Researcher: The target is a bacterial addiction module toxin of the RelE/StbE family: MRLRYTPEAFADRERIFEYLRERSPGGARSVMASIRDAAKLLQSQPYSGYKTDDSDVRIKFITRYPYKVFYRVRDDVVEIVHIRHTSRRPLR

The starting minibinder is: MSKKSRELLEDFLEWFEEMLEDQLDLDDDEDPEETYNEILKINQRRIKKLKKKLKGAEPILKKRFKKAKKKFLKKVKAKRKARKAKKKKQ

A model of the two together, with the target as the first chain:
């Protein structure tokens, strides 16, 4: 399948990388590589993420880092729409 | 330009080129130049910071952006050609 990022998802990538580099320069690339690799894995496993209440949107959690990737599957395209920091896992 | 400054500049350029590499699979009706310009705009905050922090960064960035744009346009064209050839087989 083809992999595409929305402009918003690219903006999320830049914002997260800038934040991480300013605070932990040595680790920033590892985090971003894990996010990028998860997005690439969705090309072969487009339905591996969890469904959300929005029927078109799914979430892929990053195993080693507190980030999640929101995406859609359309025809032959996996579309990355947002990348968010996972808040502390809720007591709720 | 110092060794540290070159490392910061190359680090950014690798990041920028990686974003371009991750958006090669454009739809046939998308303009690859507009896509390049959007990715450049998303990175403008870091570009401005690098220009302020690193004396001499601007001419280096300008040269490297021109090269990166040319490479991106060529790769998008190659991806579209390969996808068209694949459809003919099916």
């Amino acid at each position: 399948m083809r992999l595409r990022y929305t402009p918003e998802a690219f903006a999320d990538r830049e914002r997260i990388f800038e934040y991480l580099r300013e605070r932990s320069p040595g680790g920033a690339r590892s985090v971003m590589a894990s996010i990028r690799d998860a997005a690439k894995l969705l090309q072969s496993q487009p339905y591996s993420g969890y469904k959300t209440d929005d029927s078109d949107v799914r979430i892929k959690f990053i195993t080693r880092y507190p980030y999640k990737v929101f995406y859609r599957v359309r025809d032959d395209v996996v579309e990355i729409v947002h990348i968010r920091h996972t808040s502390r896992r809720p007591l709720r | 330009m110092s060794k540290k400054s070159r490392e910061l500049l190359e680090d950014f350029l690798e990041w920028f080129e990686e974003m371009l590499e991750d958006q090669l699979d454009l739809d046939d009706d998308e303009d690859p130049e507009e896509t390049y310009n959007e990715i450049l705009k998303i990175n403008q905050r870091r570009i401005k910071k690098l220009k302020k922090k690193l004396k001499g960064a601007e001419p280096i960035l300008k040269k490297r952006f021109k090269k990166a744009k040319k490479k991106f346009l060529k790769k998008v064209k190659a991806k579209r050609k390969a996808r068209k050839a694949k459809k003919k087989k099916q």

How does it sit?

Modeller: Every structure and outcome here is computed, with no binding measurements behind it. On binder helix 1, Trp15 and Met19 cover a patch around the target's Phe10, Arg13 and Phe17, while Asp11, Glu18 and Asp22 pair with target arginines. The following loop runs along the target's strand from Arg2 to Tyr5. Helix 2 rests Ile39 and Ile42 on target Phe10.

Researcher: What does Q23Y+R83D do?

Modeller: Computed binding drops sharply, and no reliable pose emerges. Loop residue Gln23 normally hydrogen-bonds to the backbone of target Tyr5, where a tyrosine may not fit. Its effect cannot be separated from that of the helix 3 substitution.

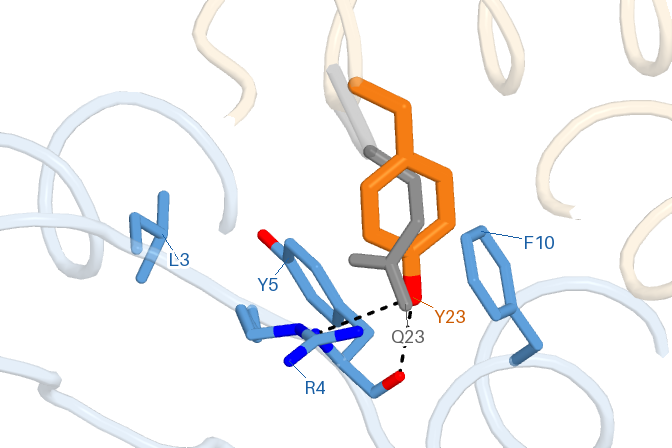
Q23Y near target Leu3, Arg4, Tyr5 and Phe10, with the old side chain gray, the new orange and target residues blue. In every panel, a dashed line is a polar contact in that particular model; some don't hold up in repeat predictions, and the text doesn't count them.

Researcher: And E18N+E34K+R46L?

Modeller: It ranks better and becomes the running best. On helix 2, Leu46 replaces an arginine close to target Arg21 and lies against target Phe17 and Glu18, plausibly exchanging repulsion for hydrophobic contact. Asn18 trades salt bridges to target Arg13 and Arg36 for a hydrogen bond to the latter. Position 34 stays off the interface. No substitution can take sole credit.

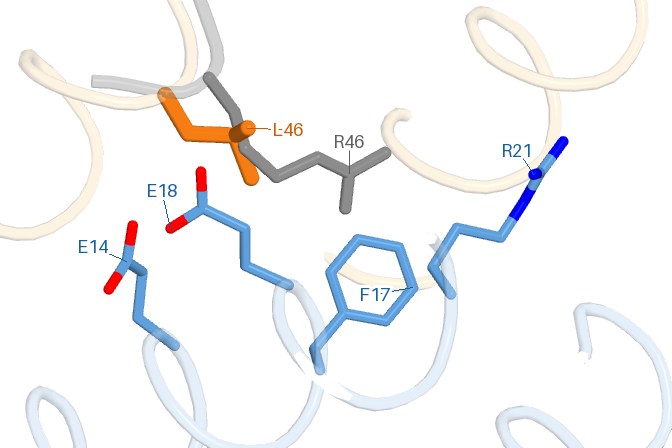
R46L beside target Glu14, Phe17, Glu18 and Arg21.

Researcher: What about E30T on that design?

Modeller: Computed binding goes down. The loop's Glu30 forms a salt bridge with target Arg4, which short, neutral threonine cannot replace. Binder Asp27 picks up that arginine, but Asp25 loses its hydrogen bonds to the target strand.

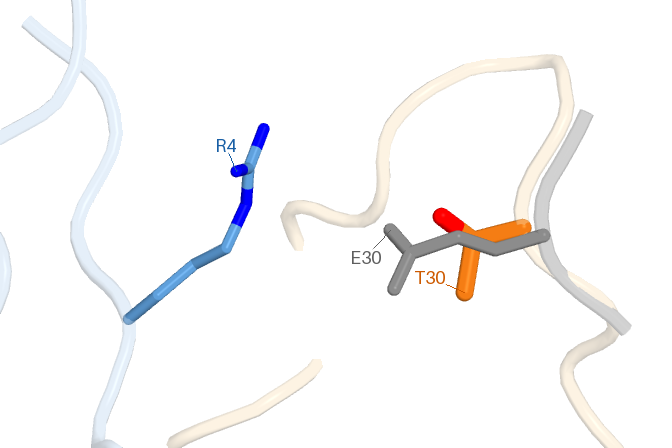
E30T with target Arg4.

Researcher: How does L8M+M19Y+D27W fare?

Modeller: It is a far poorer predicted binder, with no dependable placement. Tyrosine may crowd the space Met19 fills among target Phe10, Arg13 and Glu14, and tryptophan cannot keep Asp27's salt bridge to target Arg2. The individual effects are unresolved.

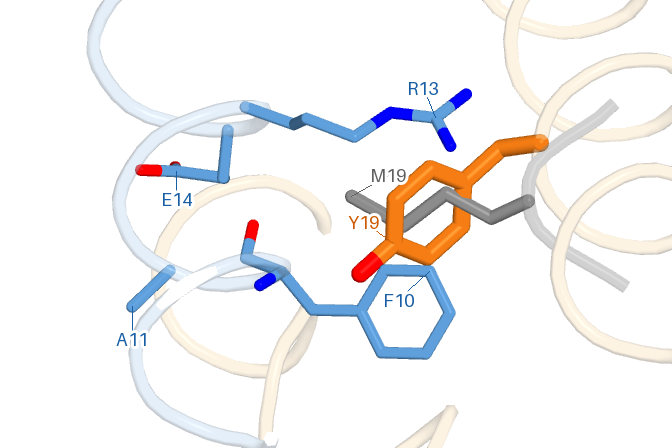
M19Y laid onto the earlier pose, with target Phe10, Ala11, Arg13 and Glu14.

Researcher: And N43R?

Modeller: The ranking hardly moves, so the running best stays. Asn43 on helix 2 only grazes target Glu14, whereas arginine forms a salt bridge with it. Desolvating and ordering that long side chain may cancel the benefit.

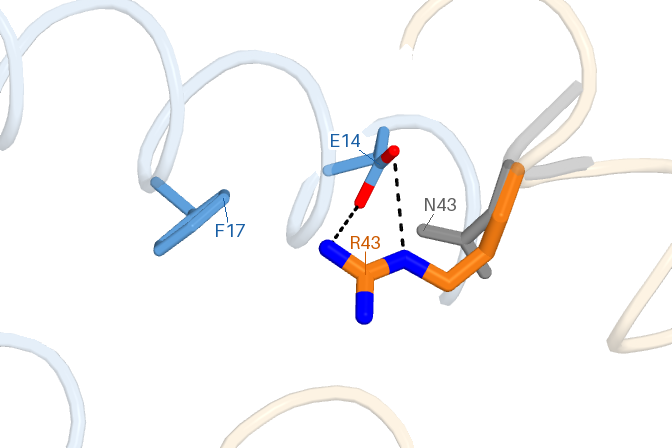
N43R near target Glu14 and Phe17.

Researcher: What happens with I42F?

Modeller: It ranks far worse. Ile42 fits against target Pro7, Phe10 and Ala11. Phenylalanine loses the alanine contact, and binder Asp11 and Phe12 lose contacts too, suggesting that the larger ring shifts the binder.

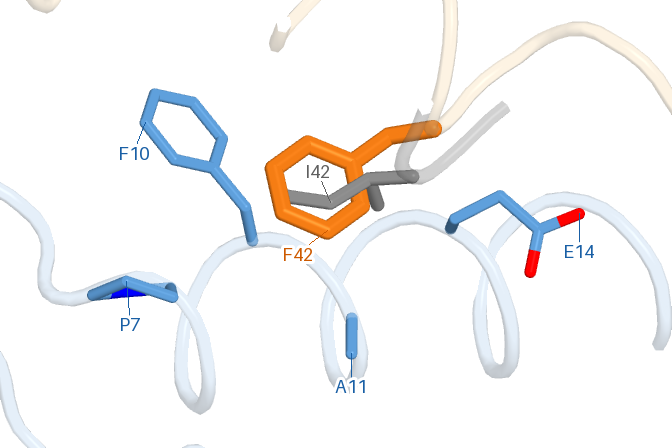
I42F with target Pro7, Phe10, Ala11 and Glu14.

Researcher: And N18G+Y36F?

Modeller: That gives a poorer predicted binder. Glycine gives up Asn18's hydrogen bond to target Arg36 and may loosen helix 1. Binder position 36 has no lasting target contact either way, though it could affect the fold.

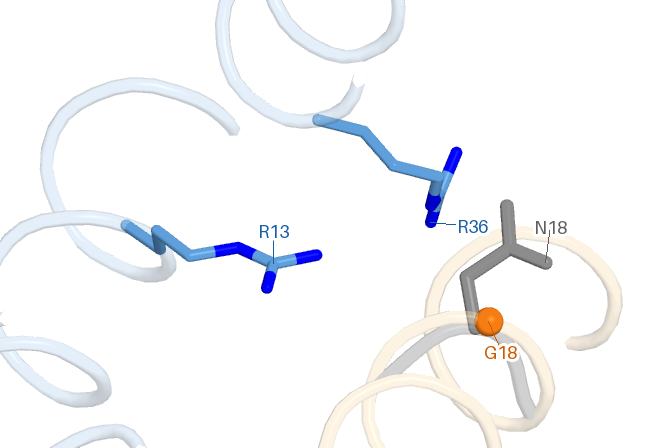
N18G beside target Arg13 and Arg36.

Researcher: What does D22Y+D25Y do?

Modeller: Computed binding falls steeply, leaving the pose uncertain. Binder Asp22 bridges target Arg13 and Arg36, while Asp25 hydrogen-bonds with target Arg2 and Leu3. Bulky, neutral rings probably suit this positive surface poorly.

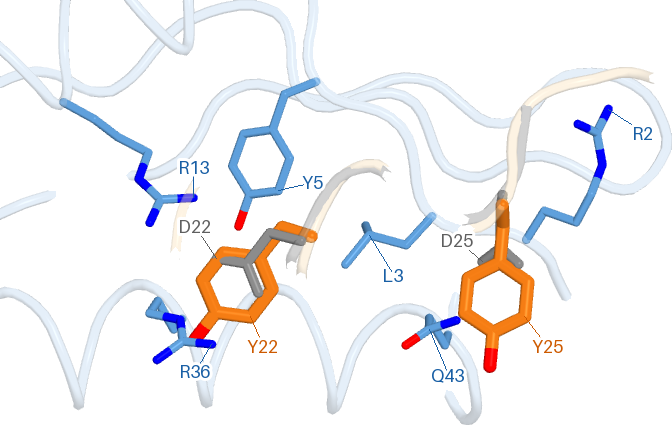
D22Y+D25Y laid onto the earlier pose, with target Arg2, Leu3, Tyr5, Arg13, Arg36 and Gln43.

Researcher: How about R45Y?

Modeller: It ranks about level and is not kept. Arg45 on helix 2 forms salt bridges with target Glu14 and Glu18; tyrosine simply leans on the latter. New contacts elsewhere, including binder Leu46 against target Glu14, may compensate.

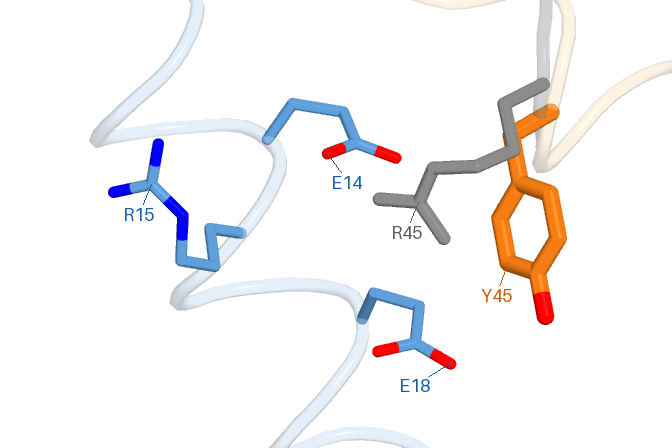
R45Y near target Glu14, Arg15 and Glu18.

Researcher: And L26S?

Modeller: This step ranks much worse. Leu26 only brushes the target, and serine even adds a backbone hydrogen bond to target Arg2. However, binder Asp25 loses its bond to target Leu3, so leucine may help shape the loop.

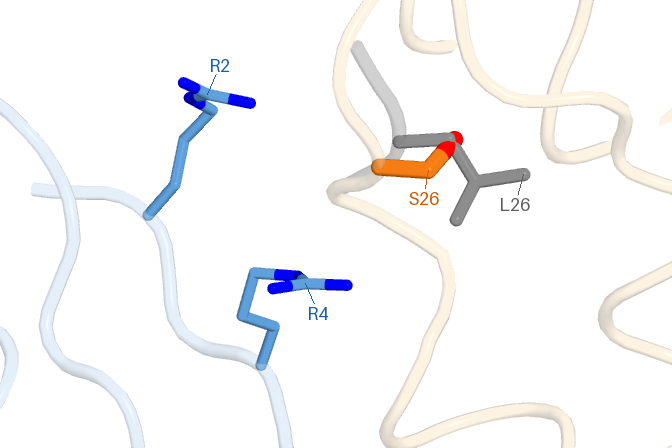
L26S with target Arg2 and Arg4.

Researcher: What comes of N18I+Q23N+I39V?

Modeller: A much poorer predicted binder, without a trustworthy pose. Isoleucine lacks Asn18's hydrogen-bonding amide, Asn23 may fall short of target Tyr5's backbone, and Val39 offers target Phe10 less surface. Any of these could contribute.

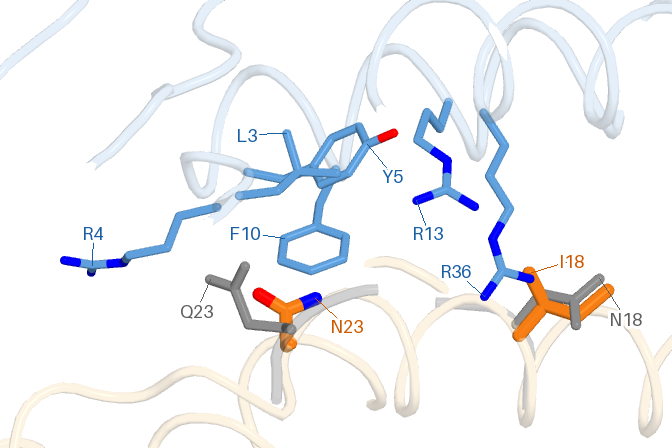
Q23N+N18I laid onto the earlier pose, with target Leu3, Arg4, Tyr5, Phe10, Arg13 and Arg36.

Researcher: And Q23F+D27Y?

Modeller: Computed binding goes far down, and the placement is unresolved. These rings remove the amide that binds target Tyr5's backbone and the charge that pairs with target Arg2, probably undoing the loop's polar attachment.

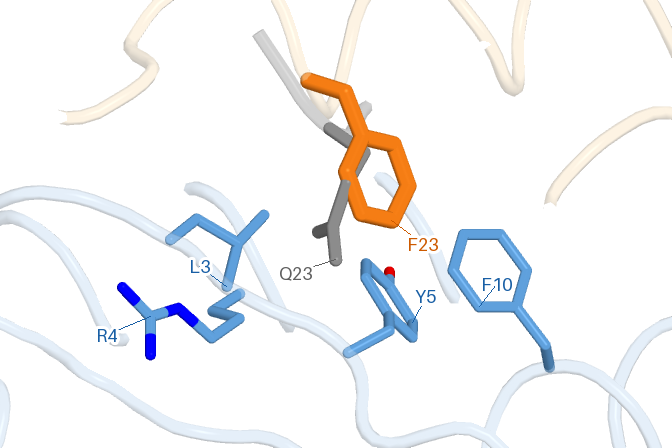
Q23F laid onto the earlier pose, with target Leu3, Arg4, Tyr5 and Phe10.

Researcher: What about L8E+R80I?

Modeller: Computed binding goes up, making this the running best. Where Leu8 on helix 1 merely rests against target Arg21, glutamate forms a salt bridge. That is a plausible cause, although Ile80 on helix 3, which like the arginine it replaces makes no consistent target contact, may contribute.

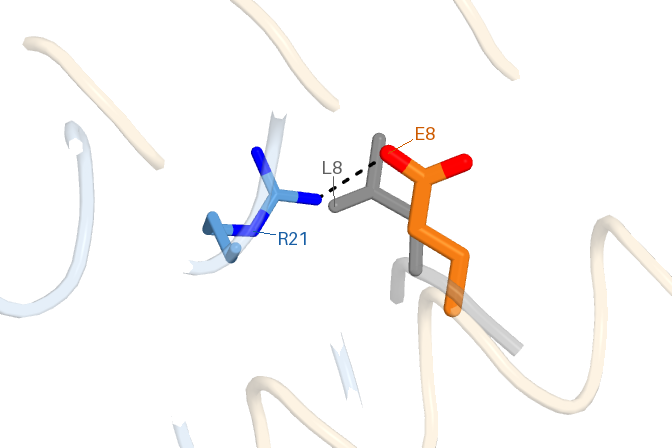
L8E beside target Arg21.

Researcher: And W15H?

Modeller: It is a better predicted binder and is carried forward. Histidine keeps tryptophan's contacts with target Glu14 and Phe17 but leaves target Arg13 and Met32. Binder Phe12 regains target Phe17, and Asp11 takes over Glu8's salt bridge to target Arg21. The smaller ring may let helix 1 settle more comfortably.

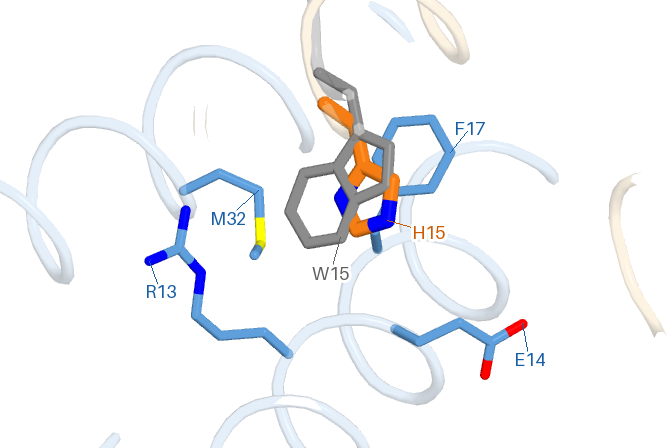
W15H with target Arg13, Glu14, Phe17 and Met32.

Researcher: How does E7D+R83F do?

Modeller: It ranks far worse. Binder Glu7 skims target Arg21 and Arg83 lies against target Arg2; neither replacement holds a contact. Although a like-charge pairing disappears, binder Asp11 loses its salt bridge to target Arg21. Which substitution matters is unclear.

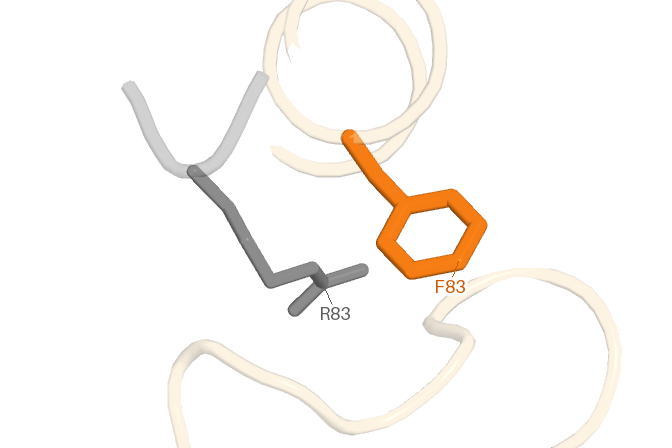
R83F with the old binder laid onto the new pose and no target residue close enough to draw.

Researcher: And D22V+E30Y?

Modeller: Computed binding plunges, and no credible pose remains. Neither replacement can form the salt bridges linking Asp22 to target Arg13 and Arg36, and Glu30 to target Arg4. Lost charge pairing is a likely explanation.

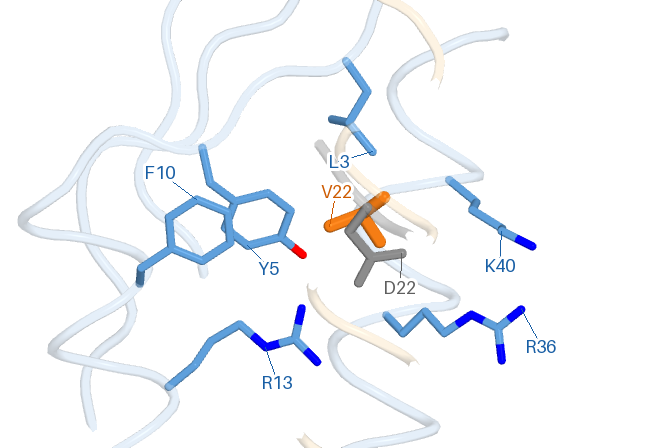
D22V with target Leu3, Tyr5, Phe10, Arg13, Arg36 and Lys40.

Researcher: What does N43S do?

Modeller: It ranks much worse. A glancing contact with target Glu14 becomes one with target Phe10, while binder Glu8 and Asp11 lose hold of target Arg21. Arginine is tolerated here, and the local contacts do not explain so large a drop.

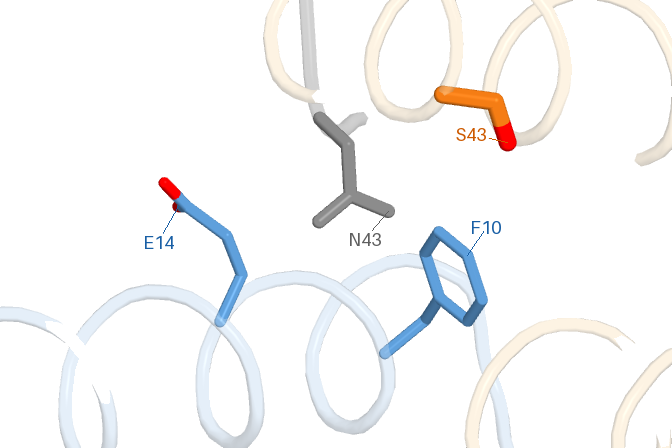
N43S near target Phe10 and Glu14.

Researcher: And K4E?

Modeller: Computed binding is essentially unchanged, so Lys4 stays. Either side chain, near the start of helix 1, scarcely reaches target Arg21, probably too little for its charge to matter.

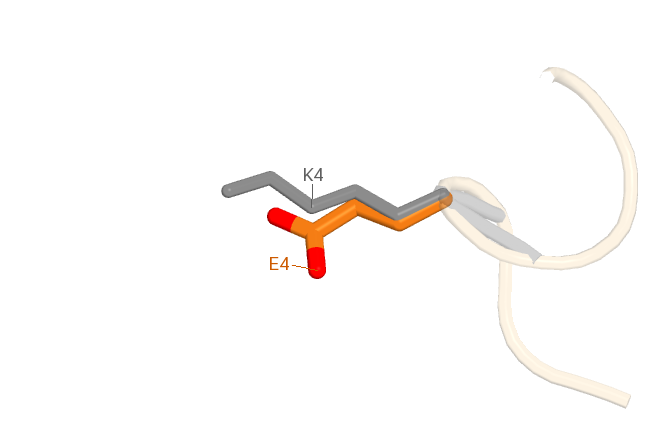
K4E, with no target residue close enough to draw.

Researcher: Which design is best overall?

Modeller: The one carrying L8E+W15H+E18N+E34K+R46L+R80I, which ranks far better than the start and has a confidently predicted interface: MSKKSREELEDFLEHFENMLEDQLDLDDDEDPEKTYNEILKINQRLIKKLKKKLKGAEPILKKRFKKAKKKFLKKVKAKIKARKAKKKKQ

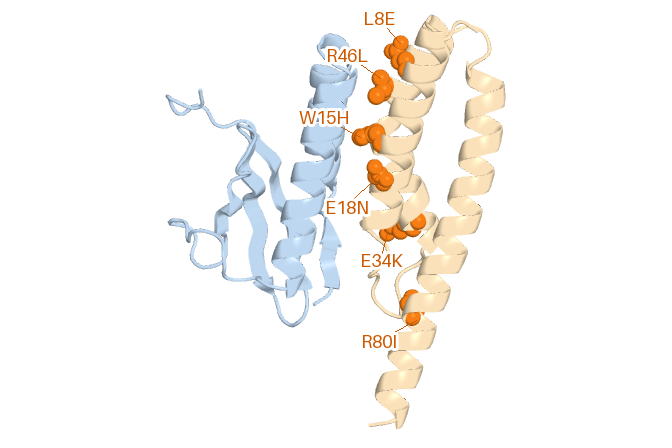
The final complex, with the target pale blue, the binder pale orange and side chains that differ from the start as orange spheres.

Researcher: What does this target want from a binder?

Modeller: The predictions favor acidic side chains facing its arginines: binder Asp11 at target Arg21 and Arg29, Asp22 at target Arg13 and Arg36, Asp27 at target Arg2, and Glu30 at target Arg4. They also favor hydrogen bonding from binder Gln23 and Asp25 to the target strand, and from Asn18 to target Arg36. Around target Phe10 and Phe17, they favor the binder's aliphatic Met19, Ile39, Ile42 and Leu46, with histidine over tryptophan at 15.

Single substitutions argue against threonine at binder position 30, phenylalanine at 42, and serine at 26 or 43, even though those last two hardly meet the target. Combined steps suggest, less directly, avoiding aromatic rings at 19, 22 and the loop's polar positions, and a positive charge at 46 beside target Arg21.